A lone tryptophan sits in a loop at one end of this site on an Actinomycetes asparaginase, a surface it shares with polar helices and a stretch of strand. Here a 70-residue minibinder is varied against that site. Every structure and binding outcome below comes from a computer model, and none has been measured in the laboratory.

Target sequence: MPVAVLTTGGTIASGRSCDGRISPLARGAISHLIGPDVLVRDVMAIDSSTMSLQRMTSLRNAVTEVLDDPDTDAVVILHGTDTLEETAMFLDLFHDDPRPVVVTGAQRPADHPDPDGPHNISFAIQAARSADSREQGVLIAFGGQLLAARGARKAHTTQLDAYRQYAPAAQRPAALPWHPTIGQQRVDIVALYPGADRTHIDASVSAGARGIILDAMGSGNANPNILGAVSDCILRGVAVVVTSRVPDGVVEPVYGGSGGGHDLIAAGAIASPWLRAAQARIQLAALLACGAERDQMVDAFAEARDPVAPR

Starting binder: MRRTFRAGHSELNAYVNKLKDGTYVVNLNILFRDKDGEQVSEVIELIVKEEDVEKVIEAGEEIVKELNKQ

Each mutant is made from, and compared with, the working design, meaning the best one so far.

## Mutant 1: E45I

On strand 4, binder E45 rests against target Q54 and hydrogen-bonds to target Q184. What does E45I do?

Result: Predicted binding is far weaker, and the model cannot place the binder reliably. Isoleucine's side chain forms no hydrogen bonds, so it probably suits these glutamines poorly.

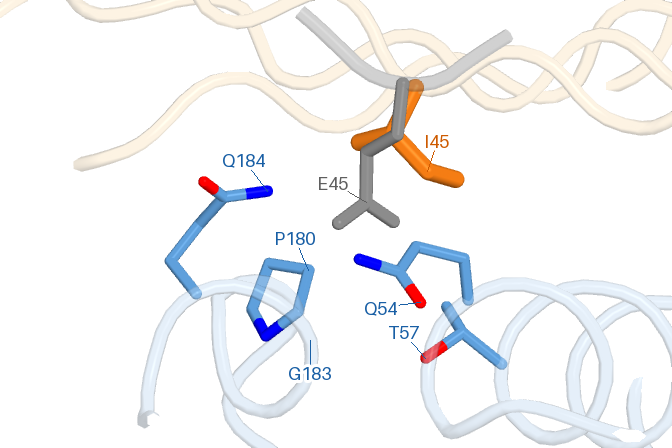
E45I near target Q54 and Q184, with the old side chain gray, the new one orange and target residues blue. Each close-up shows one of several predicted models, with close polar atoms joined by dashes; the text goes by what most predictions agree on, which may be fewer bonds.

## Mutant 2: E38W

Binder E38, on strand 4, only grazes target I22. How does the bulky E38W fare?

Result: The modelled interaction gets much weaker, with no dependable arrangement of the complex. Tryptophan may be too large here, though the contacts do not establish that.

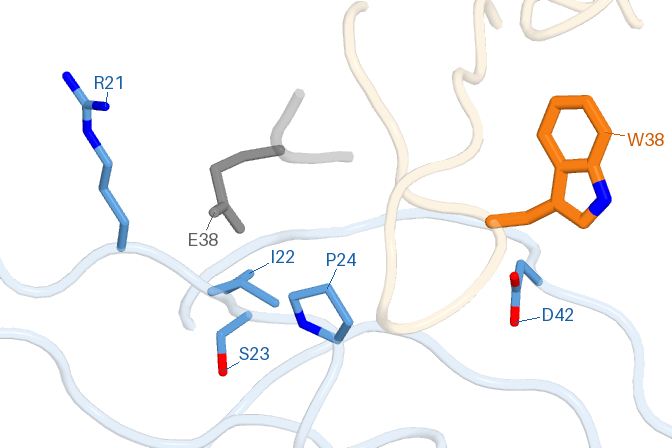
E38W overlaid on the earlier pose, near target R21, I22 and P24.

## Mutant 3: Y15N

On strand 2, binder Y15 lies against target N61 and hydrogen-bonds to target E65. What follows from Y15N?

Result: Predicted binding is greatly reduced, and the binder's placement becomes uncertain. Asparagine is polar but presumably lacks the ring's reach and surface.

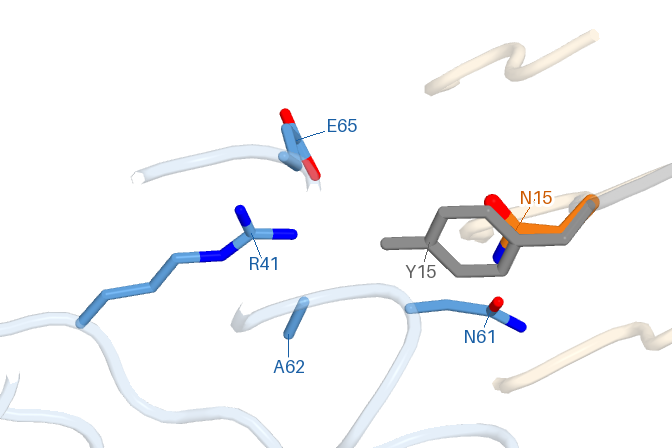
Y15N overlaid on the earlier pose, near target N61 and E65.

## Mutant 4: E11S+S41V

Binder E11, on strand 2, has no lasting target contact. Binder S41, on strand 4, touches target M44 and hydrogen-bonds to the target's A45 backbone, while its own backbone bonds to target R55. What comes of E11S+S41V?

Result: Predicted binding is much weaker, leaving no trustworthy pose. Losing the hydroxyl of S41 is a plausible cause, but neither change is isolated.

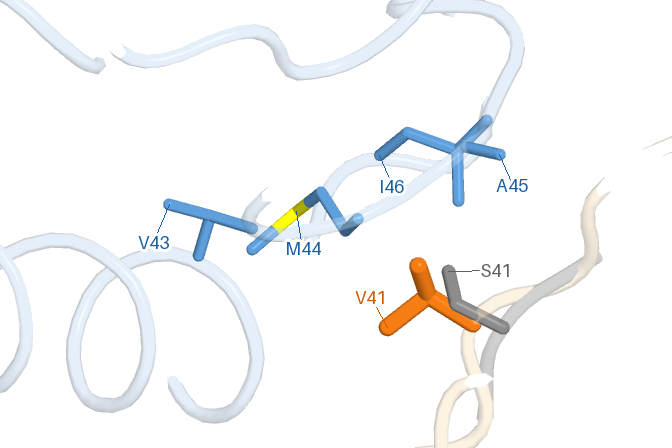
S41V overlaid on the earlier pose, near target M44 and A45.

## Mutant 5: Q39L+V64A

Binder Q39, on strand 4, leans on target A45, while V64 in the binder's helix makes no consistent contact. Does Q39L+V64A matter?

Result: Predicted binding is essentially unchanged, and the working design stays. L39 touches target D42 and A45. The hydrogen bond to target S58 passes from binder N27 to N29, binder V43 also meets S58, and binder S41 loses its bond to target R55. These shifts may cancel.

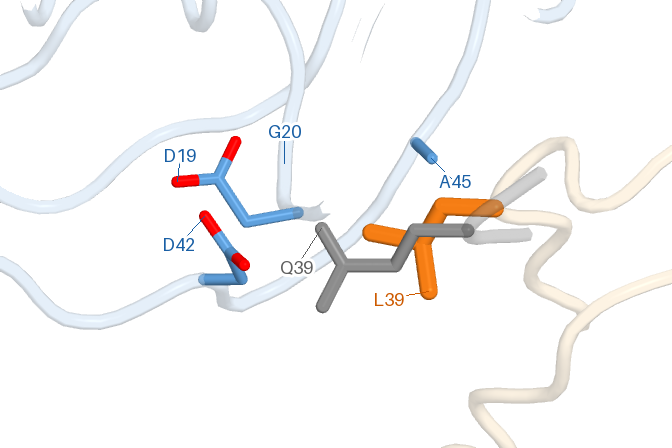
Q39L beside target D42 and A45.

## Mutant 6: N13Q+V40E

Binder N13, on strand 2, brushes target R41, and binder V40, on strand 4, brushes target A45. What should we expect of N13Q+V40E?

Result: The modelled interaction gets stronger, and both changes are carried forward. Q13 lightly touches target D42 and V43, and E40 still skims A45. Such faint contacts neither explain the gain nor show which change supplies it.

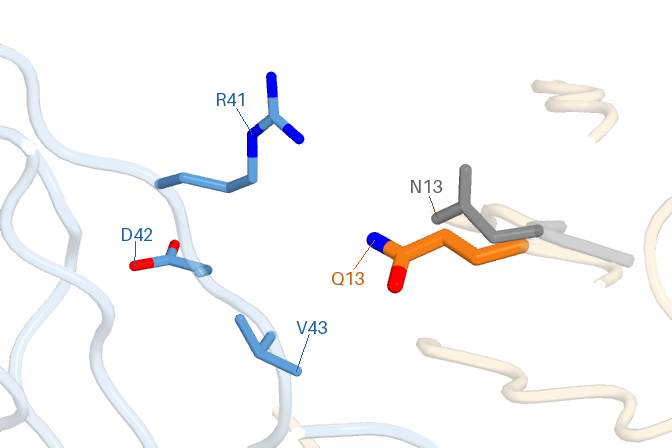
N13Q beside target R41, D42 and V43.

## Mutant 7: Y15L

Binder Y15 still meets target N61 and bonds to target E65. How does the hydrophobic Y15L compare?

Result: Predicted binding is far weaker, and no reliable pose emerges. Taken with Y15N, this suggests that neither polarity nor hydrophobicity alone replaces tyrosine.

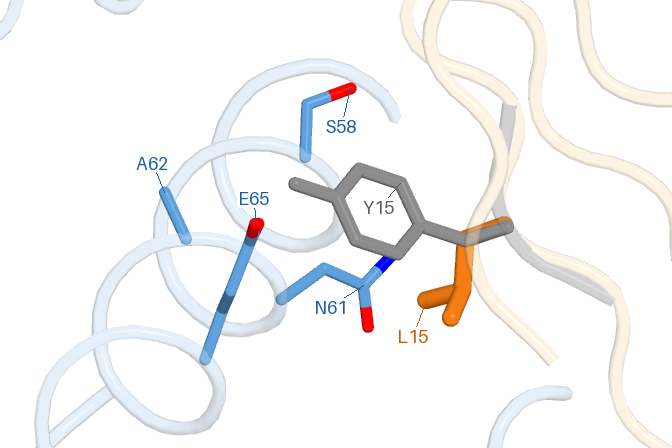
Y15L overlaid on the earlier pose, near target N61 and E65.

## Mutant 8: Q13D

Binder Q13 makes glancing contact with target D42 and V43. What happens when Q13D adds a negative charge?

Result: Predicted binding is sharply reduced. D13 gains a salt bridge to target R41, and binder L31 reaches target D42. However, D13 also sits near the negative target E65, whose salt bridge with binder R2 disappears. The new ion pair probably costs more than it contributes.

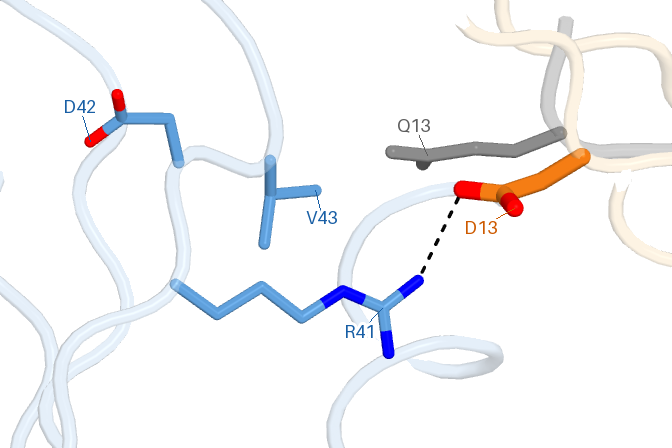
Q13D beside target R41, D42 and V43.

## Mutant 9: N17Y

Binder N17, on strand 2, sits against target P180. What does the larger side chain of N17Y do?

Result: Predicted binding is stronger, and Y17 joins the working design. Its partner is still P180. Aromatic faces stack well on proline rings, which likely makes this a better version of the same contact.

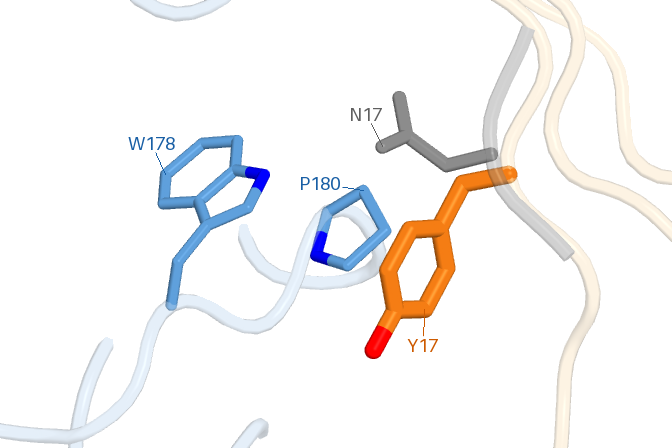
N17Y beside target W178 and P180.

## Mutant 10: L31A

On strand 3, binder L31 nestles against target V43 and M44. What if L31A trims it?

Result: The modelled interaction gets far weaker. A31 keeps no stable contact, so leucine's length seems necessary to cover this hydrophobic patch.

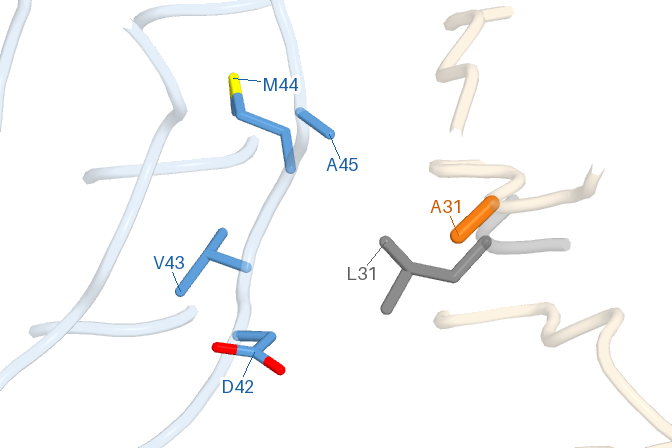
L31A beside target V43 and M44.

## Mutant 11: Y15H

In the current working design, binder Y15 rests on target N61. Where does Y15H lead?

Result: Predicted binding is about the same, and tyrosine stays. H15 preserves the N61 contact. Given the asparagine and leucine mutants, a flat aromatic ring appears to be what counts.

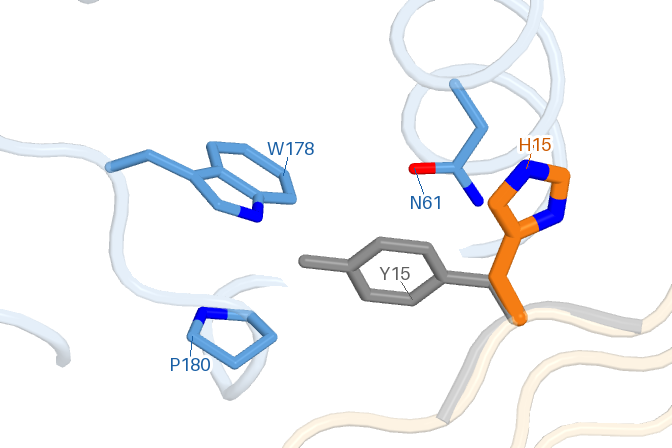
Y15H beside target N61, W178 and P180.

## Mutant 12: S41T

Binder S41 touches target M44 and bonds with the target's A45 backbone and R55. What is the effect of S41T, which adds a methyl group?

Result: Predicted binding is greatly reduced. T41 retains all those contacts, so they do not explain the loss. Its branch may strain a tight fit.

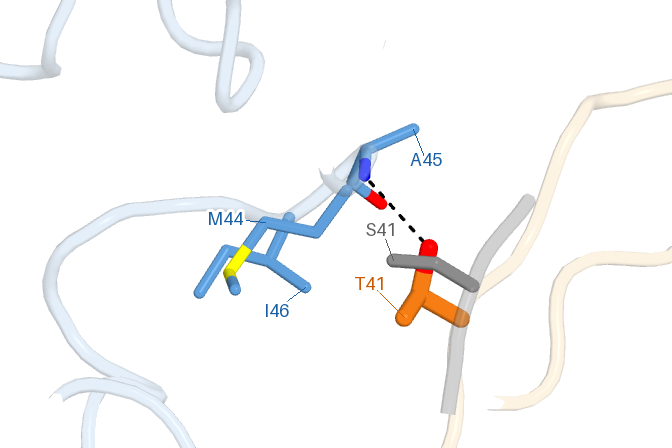
S41T beside target M44, A45 and I46.

## Mutant 13: Q13N+N27Q

Binder Q13 now skims target R41 and D42. Binder N27, on strand 3, hydrogen-bonds to target S58 and the backbone of target Q54. How does Q13N+N27Q turn out?

Result: The modelled interaction gets much weaker. Q27 keeps the Q54 bond and still touches S58, but its other hydrogen bond moves to target N61. N13 grazes target R41, and binder R2 comes close to that like charge. The longer Q27 may fit poorly, though either change could be responsible.

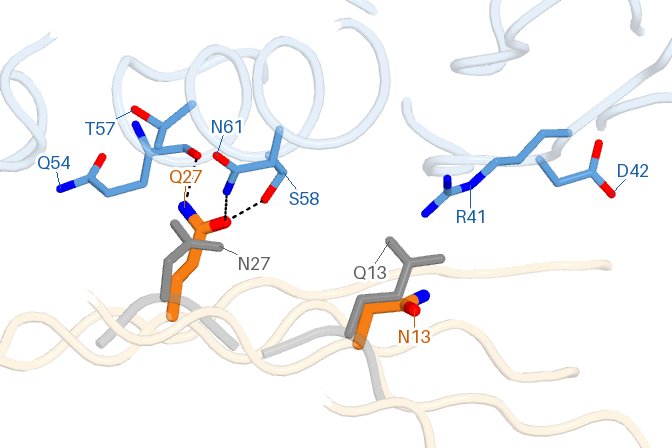
Q13N+N27Q among target R41, Q54, S58 and N61.

## Mutant 14: E45D

Binder E45 contacts target Q54 and bonds to target Q184. What happens when E45D shortens it?

Result: Predicted binding is improved, and D45 is carried forward. It keeps both contacts and adds a hydrogen bond from its backbone to Q184, while binder L31 picks up target D42. The shorter acid may let the strand settle closer while keeping the polarity that isoleucine lacks.

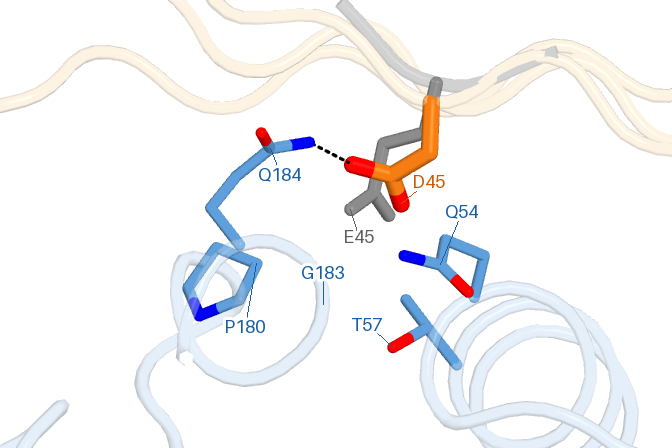
E45D beside target Q54 and Q184.

## Mutant 15: Y17R+I47L

Binder Y17 lies on target P180, and binder I47, on strand 4, against target Q184. What does Y17R+I47L bring?

Result: Predicted binding is far weaker. Both positions keep their partners, but binder R2 loses a hydrogen bond to target T64, and binder L31 leaves target D42. Removing the ring from the proline may hurt, although I47L could contribute too.

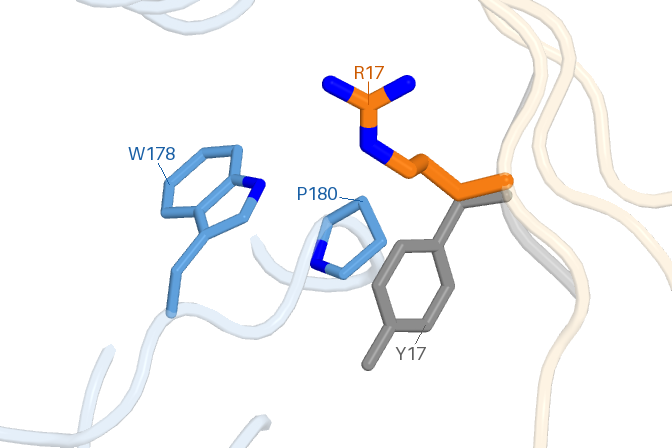
Y17R beside target W178 and P180.

## Mutant 16: Q39K

Binder Q39 still touches target A45. Does the positive charge of Q39K make a difference?

Result: Predicted binding is practically unchanged, so glutamine remains. K39 forms a salt bridge with target D42 but also approaches target R27, and attraction and repulsion may balance.

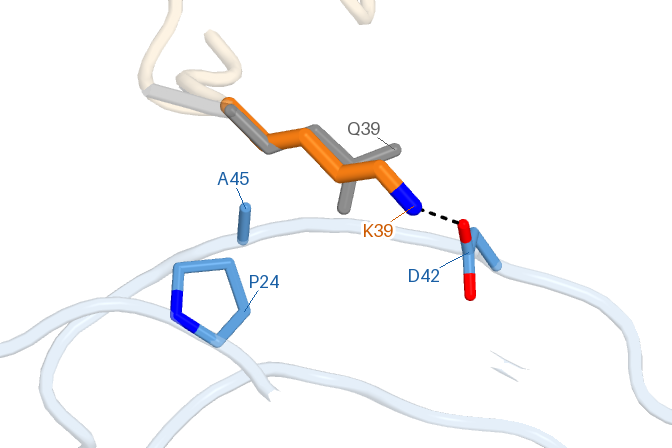
Q39K beside target P24, D42 and A45.

## Mutant 17: Q39K+S41T

Binder Q39 meets target A45, and binder S41 engages target M44, A45 and R55. How does the combination Q39K+S41T behave?

Result: The modelled interaction gets weaker. K39 again pairs with target D42 near target R27, and T41 keeps serine's contacts, but binder E42 loses its salt bridge to target R55. The single mutants point to S41T as the likelier cause.

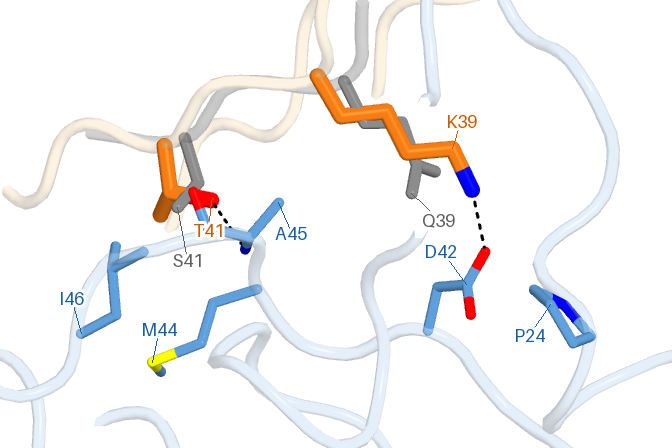
Q39K+S41T among target D42, M44 and A45.

## What this target wants

The best design overall carries N13Q+N17Y+V40E+E45D, and its predicted binding is far stronger than that of the starting binder, with a confidently modelled interface.

Final binder: MRRTFRAGHSELQAYVYKLKDGTYVVNLNILFRDKDGEQESEVIDLIVKEEDVEKVIEAGEEIVKELNKQ

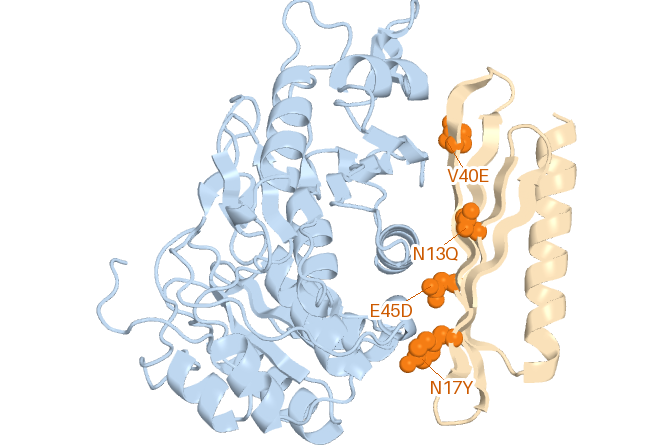
The final complex, with the target pale blue, the binder pale orange and side chains that differ from the start as orange spheres.

The predictions favor a binder sheet that presents two aromatic rings. Position 15 takes tyrosine or histidine against target N61, and in the final complex Y15 also touches target P180 and hydrogen-bonds to the site's tryptophan, W178. Position 17 prefers tyrosine against P180. Leucine at binder position 31 covers target M44.

Around these, the predictions favor short polar side chains on the binder: serine at 41 by the target's A45 backbone, aspartate at 45 by target Q184 and, less certainly, asparagine at 27 by target Q54 and S58. Binder Q13, which ends up hydrogen-bonded to target R41, and binder E40 are supported only as a pair. Position 39 is comparatively tolerant.

The models argue against removing the ring at binder position 15, shrinking 31 to alanine, branching at 41, and placing tryptophan at 38 or isoleucine at 45. They also counsel checking the neighbors of any added charge: the new salt bridges from positions 13 and 39 each come with a like charge nearby, and neither improves predicted binding.